User: The target is a SpoIIAA-like protein from Phyllobacteriaceae, possibly one domain of it, and the binder is a 90-residue minibinder.
Target sequence: MGMADFIPAVRRIETDRPTCYAFELTGRITAADIENLYGLLEGAYELHDKIDLLIRIVDYDHAEWLDVSRKTRIDGRLHALEHVRRCAAVGEPNWTLYAKARLMTVATVDIRHFSAGEESQAWKWLNAHPVDDA
Starting binder: MESVKKPVLIFIFDLSEFLEQYLEENPDEDDEEEIIKAIKKKLIELKKYYLEKVDDDEKEEFLELLKPYLPKFIKKLIEIIREYLKYRRQ

The predicted pose of the binder on its target:
């Protein structure tokens, strides 16, 4: 059980738009990963009043959402409702349906689901492109 | 978002999390009416819980905000449940 069994599940994807943020979530999403994602988003909110967001889900297994503190779950969503204009959820349908249920309220964030094969349409909708980090 | 709406949003977050938890704990549930029954039961629990925590001078405002908002929110949750079940059955 060494360092090799830990692989970060949250990876930021650089974009060509300063107000468009993108993240890739892979596999099993731990409570620490969720807290880290919210922390990155809080940093984005400090720089920009409104952002567009792309969340790419790869090989989804499970998300430890309920192991995140209630305060973090509430504050994270309240701040997202305040600061996120558009959110593209990209990936397997079961994850995106759960994301829809979790994030979709009678509130104002425009959330759309795209299958993995539709990711280019998600980028077009956000008027942004990923910047290769390799 | 106005400050008076915050307790209503938190109530809705709790109900949404309940739905997610219910579906995770009951992956084979395919009866829409059973899911809706569970949501209605949880809704009653949450109303009671939040009324106990809201100041007396804010209870009427909370109920007035929740009252018209809740049917619209429940309708949307039902639409999501139907979409989920349709997708899963495909």
């Amino acid at each position: 059980m060494g360092m090799a069994d830990f692989i970060p599940a949250v990876r930021r994807i650089e974009t060509d738009r300063p107000t468009c943020y993108a993240f890739e979530l892979t596999g099993r999403i731990t409570a620490a990963d969720i807290e880290n994602l919210y922390g990155l988003l809080e940093g984005a909110y400090e720089l920009h009043d409104k952002i567009d967001l792309l969340i790419r889900i790869v090989d989804y297994d499970h998300a430890e959402w309920l192991d995140v503190s209630r305060k973090t779950r509430i504050d994270g969503r309240l701040h997202a409702l305040e600061h996120v204009r558009r959110c593209a959820a990209v990936g397997e349908p079961n994850w995106t349906l759960y994301a829809k249920a979790r994030l979709m309220t009678v509130a104002t964030v425009d959330i759309r689901h795209f299958s993995a094969g539709e990711e280019s349409q998600a980028w077009k909708w956000l008027n942004a492109h990923p910047v290769d980090d390799a | 978002m106005e400050s008076v709406k915050k307790p209503v949003l938190i109530f809705i977050f709790d109900l949404s999390e309940f739905l997610e938890q219910y579906l995770e704990e009951n992956p084979d549930e395919d009866d829409e009416e059973e899911i809706i029954k569970a949501i209605k039961k949880k809704l009653i629990e949450l109303k009671k819980y939040y009324l106990e925590k809201v100041d007396d001078d804010e209870k009427e405002e909370f109920l007035e905000l929740l009252k018209p908002y809740l049917p619209k929110f429940i309708k949307k949750l039902i639409e999501i449940i139907r979409e989920y079940l349709k997708y899963r059955r495909q």
What does the site look like?

Expert: It is mostly helical and mixes two characters. Arg70, Arg73, Arg77, Lys100 and Arg102 make it strongly positive, while Trp65, Ile74, Leu78, Leu81, Leu103 and Val106 offer nonpolar surface. The binder's helices 1 and 3 supply most of the modelled contacts, and Tyr50 on helix 2 adds a hydrogen bond to Arg70. All structures and outcomes here are computational estimates from predicted interfaces; nothing has been measured. The starting design is the first template, and a mutant replaces it only by scoring higher.

User: Take E17S+Y84T. Glu17 is on helix 1 and Tyr84 on helix 3. How does that mutant do?

Expert: It scores far below the template. In the template, Glu17 forms salt bridges with target Arg73 and Arg77 and a hydrogen bond to Trp65, while Tyr84 touches and hydrogen-bonds Tyr98. The mutant's predicted placement is too uncertain to read new contacts. Serine has no charge to offer the arginines, a likely factor, but the two changes can't be separated.

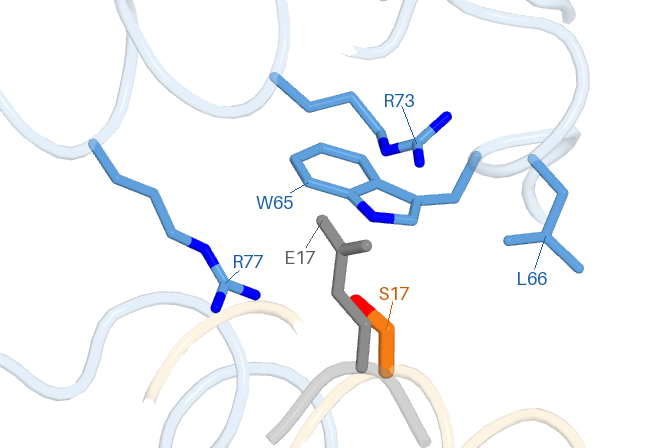
Close-up of E17S, with the old side chain in gray, the new one in orange and target residues Trp65, Leu66, Arg73 and Arg77 in blue. The close-ups each come from a single predicted structure, whose polar contacts are dashed; a bond that most other predictions lack is treated as absent in the text.

User: And D14V+E17W, both on helix 1?

Expert: This mutant also underperforms the template by a wide margin in silico. Asp14 normally pairs with target Arg70, and Glu17 with Arg73 and Arg77. Both changes replace an acid with an uncharged side chain, which probably costs attraction to the arginines. The mutant's pose is unreliable, so neither change can be singled out.

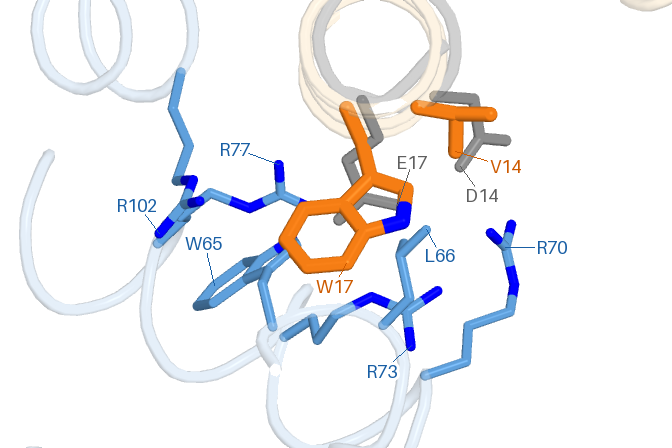
Close-up of E17W and D14V laid onto the earlier design's pose, with target residues Trp65, Leu66, Arg70, Arg73, Arg77 and Arg102.

User: Near the start of helix 1, what about K6E?

Expert: K6E scores below the template. Lys6 rests against target Leu78, and Glu6 is modelled touching the same leucine. Since that contact survives, the listed contacts don't explain the drop.

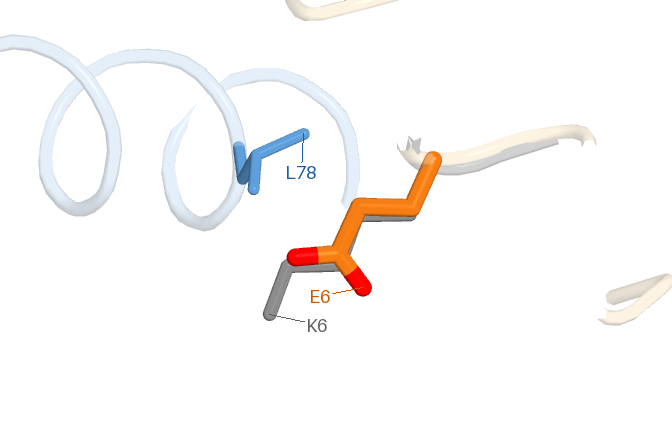
Close-up of K6E beside target residue Leu78.

User: Next, E17Y+E24L, again on helix 1. What happens?

Expert: It falls far below the template. Glu17 loses its acid, and with it the means to form salt bridges with Arg73 and Arg77. Glu24 has only slight contact with target His62 and Ala63 beforehand. No dependable pose emerges, and the pair alone can't say which change matters.

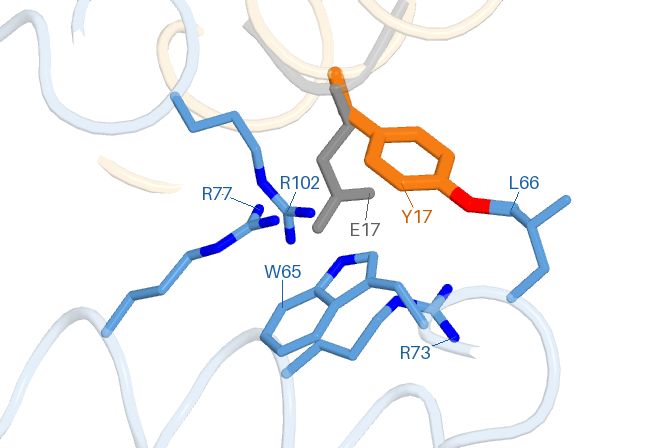
Close-up of E17Y near target residues Trp65, Leu66, Arg73, Arg77 and Arg102.

User: Then E17Y by itself?

Expert: On its own, E17Y still scores far below the template, so this change is enough for a large predicted loss. Tyrosine is aromatic and can hydrogen-bond, but it lacks the negative charge that Glu17 directs at Arg73 and Arg77. That is the likeliest reason, though the mutant's own contacts are too uncertain to confirm it.

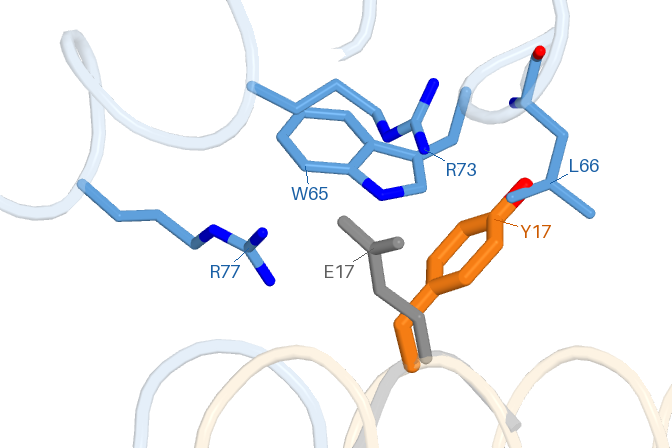
Close-up of E17Y laid onto the earlier design's pose, with target residues Trp65, Leu66, Arg73 and Arg77.

User: What if the charge at that position is reversed, with E17R?

Expert: E17R underperforms the template badly in silico. Glu17's salt bridges to Arg73 and Arg77 can't form with an arginine, and like charges should repel. The prediction settles on no trustworthy arrangement.

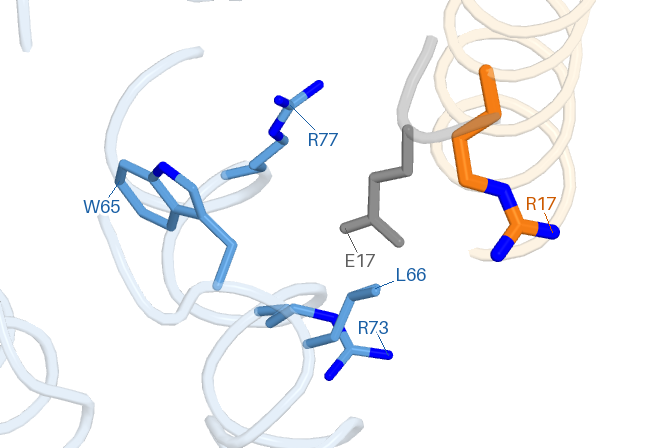
Close-up of E17R near target residues Trp65, Leu66, Arg73 and Arg77.

User: Moving to helix 3, how does I80V score?

Expert: About level with the template, so the template stays. Ile80 touches target Ala101, whereas Val80 holds no steady contact. Valine is slightly smaller but equally nonpolar, and losing this modest contact seems to cost little.

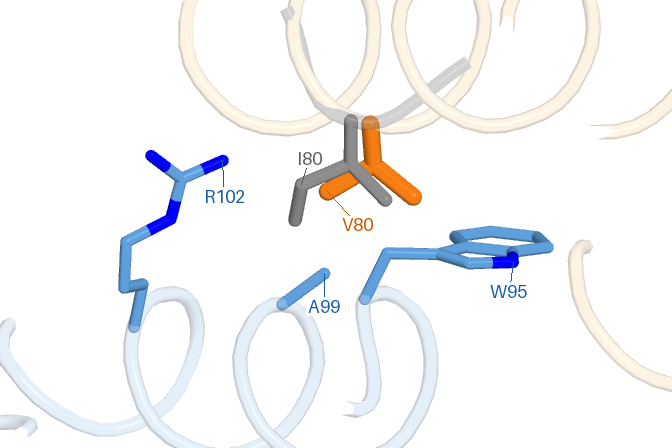
Close-up of I80V, the old binder laid onto the new pose, with target residues Trp95, Ala99 and Arg102.

User: Back on helix 1, what about D14N+E17K?

Expert: This mutant ranks far below the template. Asp14 gives up its charge opposite Arg70, and Glu17 becomes a lysine facing Arg73 and Arg77. Less attraction and added repulsion are a plausible cause. The pose is not reliable, and the two effects remain entangled.

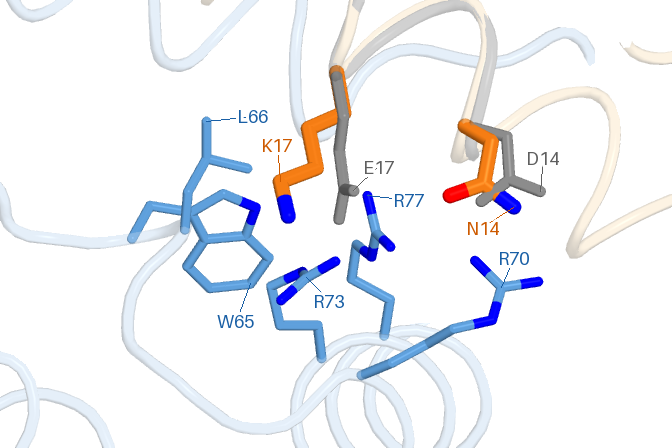
Close-up of E17K and D14N laid onto the earlier design's pose, with target residues Trp65, Leu66, Arg70, Arg73 and Arg77.

User: And a purely nonpolar side chain there, E17L?

Expert: E17L scores far below the template. Leucine is not far from glutamate in size, but it can't replace the salt bridges to Arg73 and Arg77 or the hydrogen bond to Trp65. Charge therefore looks more important than bulk, although no new contacts can be read with confidence.

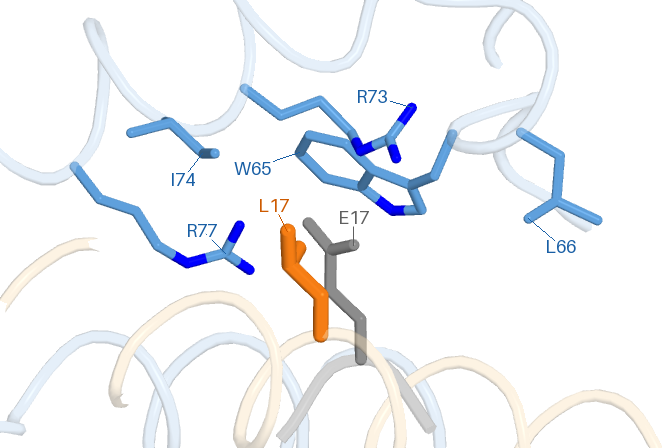
Close-up of E17L near target residues Trp65, Leu66, Arg73, Ile74 and Arg77.

User: How about E17D, which keeps the acid but shortens it?

Expert: E17D scores far above the template and becomes the new one, so Asp17 is carried forward. It keeps the hydrogen bond to Trp65 and the salt bridges to Arg73 and Arg77, losing only some side-chain contact with Arg77. Elsewhere, Phe13 now touches Ile74 and Glu20 touches Trp65. Keeping the negative charge fits the result; why the shorter acid does so much better is less clear from the contacts.

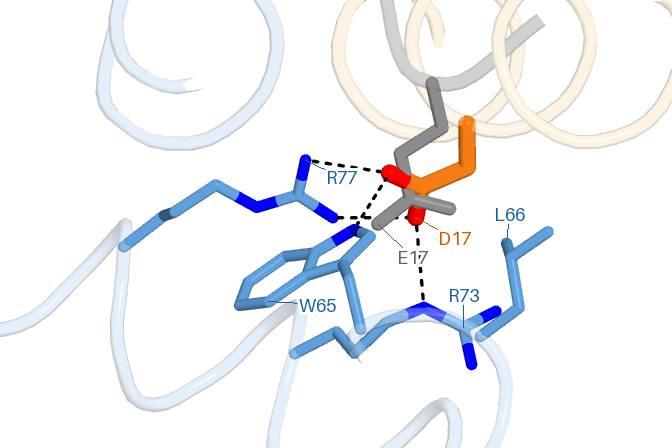
Close-up of E17D near target residues Trp65, Leu66, Arg73 and Arg77.

User: With Asp17 in place, what does D14Y+E20M do on helix 1?

Expert: It scores below the template. Tyr14 swaps the salt bridge with Arg70 for a hydrogen bond. Met20 gives up Glu20's salt bridge with Arg102 and its contacts with Trp65 and Leu66, meeting Lys100 and Leu103 instead. The binder also shifts, and Tyr50 loses its hydrogen bond to Arg70. Removing two acids from a positive site may explain the loss, but the shares are unknown.

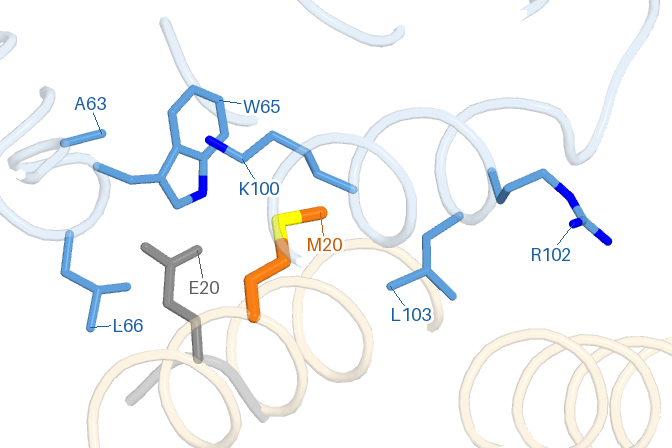
Close-up of E20M near target residues Ala63, Trp65, Leu66, Lys100, Arg102 and Leu103.

User: Now F13D+K76Y, one change on helix 1 and one on helix 3?

Expert: That mutant lands far below the template. Phe13 lies against Ile74, Arg77, Leu78 and Leu81. Asp13 gains salt bridges with Arg70, Arg73, Arg77 and Arg102 but drops both leucines. Lys76, which only grazes Thr105, becomes a tyrosine touching Lys100 and Ala101. The pose moves, and Asp17 loses its salt bridge with Arg77. A charged group is probably a poor substitute for Phe13's nonpolar contacts, though K76Y could contribute.

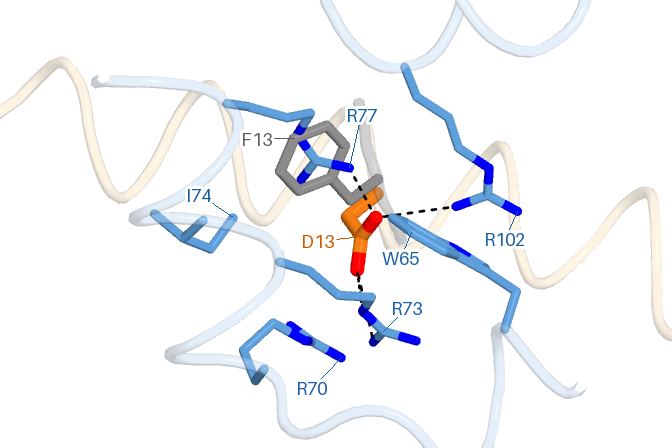
Close-up of F13D, the old binder laid onto the new pose, with target residues Trp65, Arg70, Arg73, Ile74, Arg77 and Arg102.

User: Does I80V behave differently on the Asp17 template?

Expert: No, it again scores about the same, and isoleucine stays. Ile80 touches Lys100 and Ala101 here, and Val80 once more keeps no steady contact. The predictions appear tolerant of this small trim in nonpolar size.

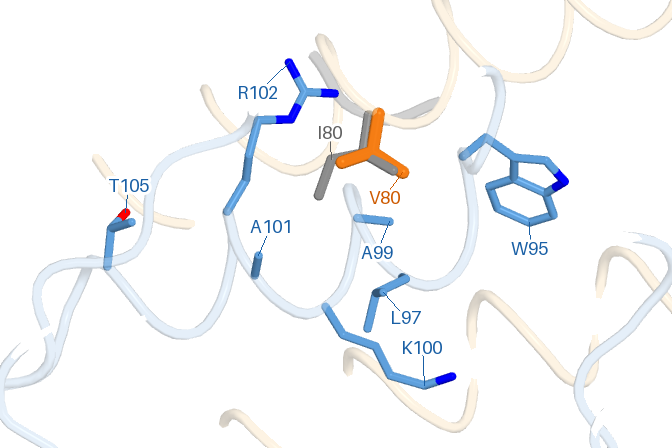
Close-up of I80V near target residues Trp95, Leu97, Ala99, Lys100, Ala101, Arg102 and Thr105.

User: What about E24Y on helix 1 together with Y50L on helix 2?

Expert: The pair scores far below the template. Tyr24 trades Glu24's contact with Leu66 for one with His62. Leu50 leaves only a faint touch on Arg70, because its side chain can't make Tyr50's hydrogen bond. The pose shifts too, and Asp17 loses its hydrogen bond to Trp65. Lost polar contacts may matter, but the blame can't be divided.

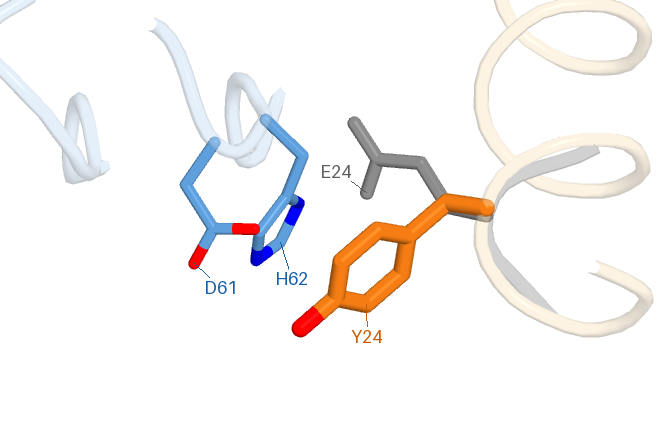
Close-up of E24Y, the old binder laid onto the new pose, with target residues Asp61 and His62.

User: Try another aromatic at position 13: F13W?

Expert: F13W scores level with the template, so Phe13 stays. Trp13 keeps Arg77, Leu78 and Leu81, loses Ile74, and gains Thr105 plus a hydrogen bond to the backbone of Met104. Both side chains are large and aromatic, which may be why the swap is tolerated.

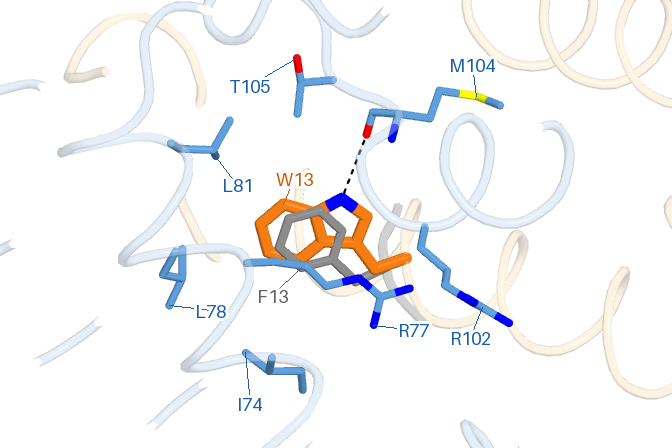
Close-up of F13W near target residues Ile74, Arg77, Leu78, Leu81, Arg102, Met104 and Thr105.

User: And F13Q+Y87Q, on helices 1 and 3?

Expert: It underperforms the template by a large margin in silico. Phe13 covers Ile74, Arg77, Leu78 and Leu81, while Tyr87 touches Asn94. Glutamine is polar and not aromatic, so it probably suits the nonpolar patch under Phe13 poorly. The mutant's pose is uncertain, and Y87Q may share responsibility.

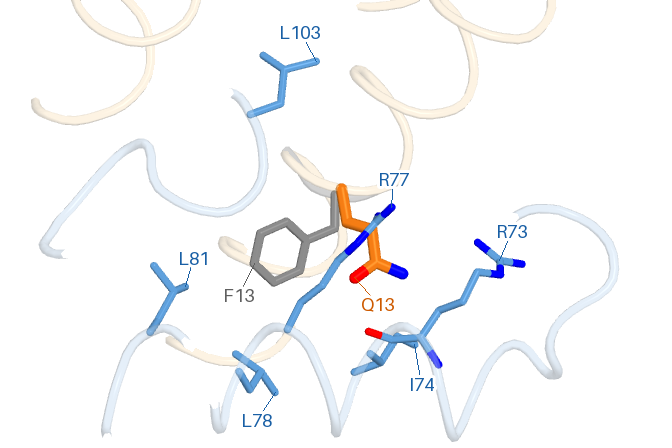
Close-up of F13Q near target residues Arg73, Ile74, Arg77, Leu78, Leu81 and Leu103.

User: How does I12V on helix 1 compare?

Expert: There is no real difference in score, so Ile12 remains. Its contact with Val106 gives way to a slight touch on Met104, and Phe73 loses Thr105. Valine is a little smaller but still nonpolar, which may keep the cost low.

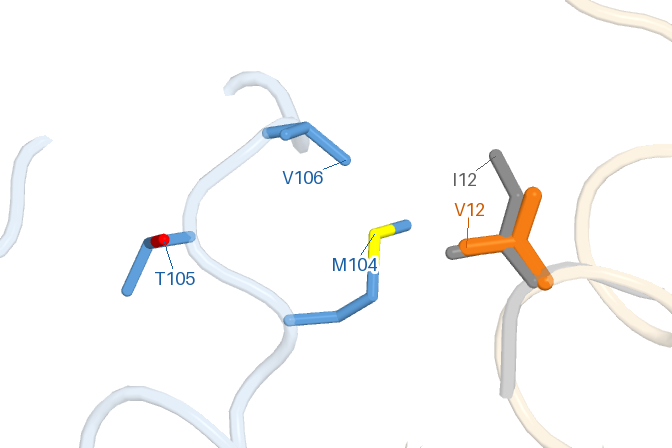
Close-up of I12V near target residues Met104, Thr105 and Val106.

User: Then I12L+K76L, on helices 1 and 3?

Expert: This mutant outperforms the template in silico, a clear gain but not described as a large one. Both leucines are carried forward. Leu12 has less contact with Val106 than Ile12 had, while Leu76 meets Leu103 where Lys76 merely brushed Thr105. A nonpolar side chain beside Leu103 is a plausible benefit, but the changes were only tried together.

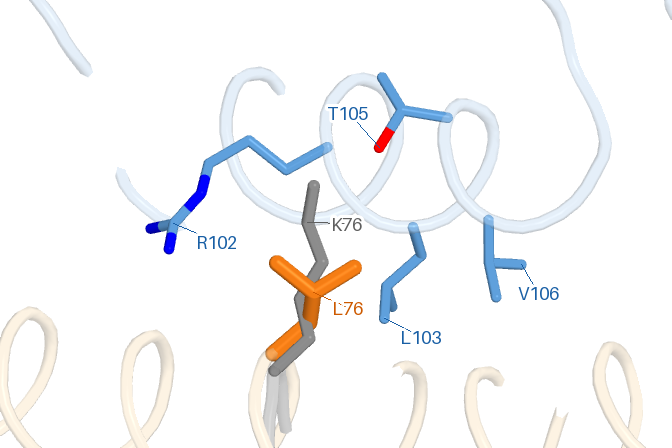
Close-up of K76L near target residues Arg102, Leu103, Thr105 and Val106.

User: What does Q21R on helix 1 do to this template?

Expert: It scores about the same, so Gln21 stays. Arg21 makes firmer contact with Leu66 than glutamine does, but it also brings a positive charge close to Arg73. Those effects may offset each other.

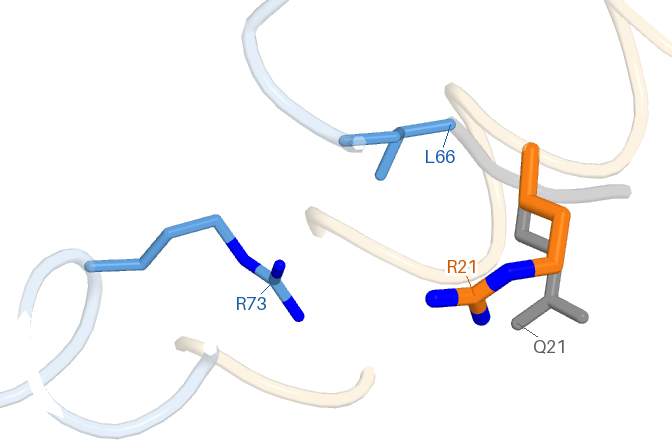
Close-up of Q21R near target residues Leu66 and Arg73.

User: So which design is best overall, and what does this target want from a binder?

Expert: The best is the start plus I12L+E17D+K76L, predicted to be far better than the starting design.
Final binder: MESVKKPVLIFLFDLSDFLEQYLEENPDEDDEEEIIKAIKKKLIELKKYYLEKVDDDEKEEFLELLKPYLPKFIKLLIEIIREYLKYRRQ

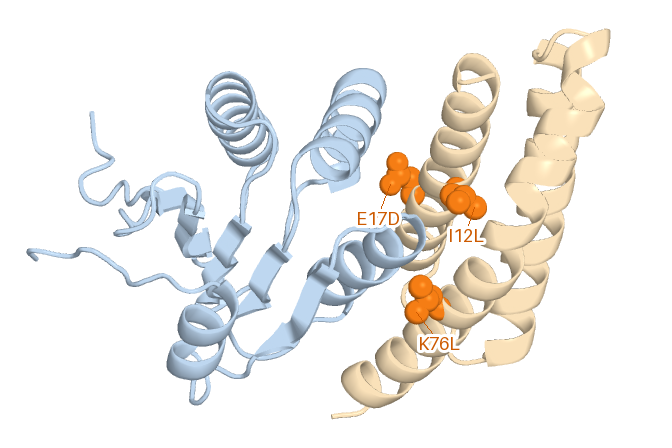
The whole final complex, with the target in pale blue, the binder in pale orange and the side chains that differ from the start as orange spheres.

The predictions favor an acid at position 17, facing Arg73 and Arg77, with aspartate well ahead of glutamate. Serine, tryptophan, tyrosine, arginine, lysine and leucine all fare far worse there, and tyrosine, arginine and leucine do so as single changes.

Position 13 favors a large aromatic over Ile74, Leu78 and Leu81: phenylalanine and tryptophan score alike. Aspartate and glutamine should probably be avoided, though each was tried with a second change.

Asp14 and Glu20 suit the positive surface, and Tyr50 reaches Arg70. Keeping them is sensible, but their replacements were never tested alone. At position 6, lysine is favored over glutamate for reasons the contacts don't show.

On helix 3, Phe73, Leu76, Leu77 and Ile80 gather around Leu103 in the final model, so nonpolar side chains fit there. Leu76 arrived with Leu12, leaving its own share of the gain open. Valine is tolerated at 80, and was at 12 before the leucine pair, while position 21 accepts glutamine or arginine.

In short, the predictions favor acids opposite the arginines and nonpolar or aromatic side chains over the leucines, and warn most clearly against losing the acid at 17.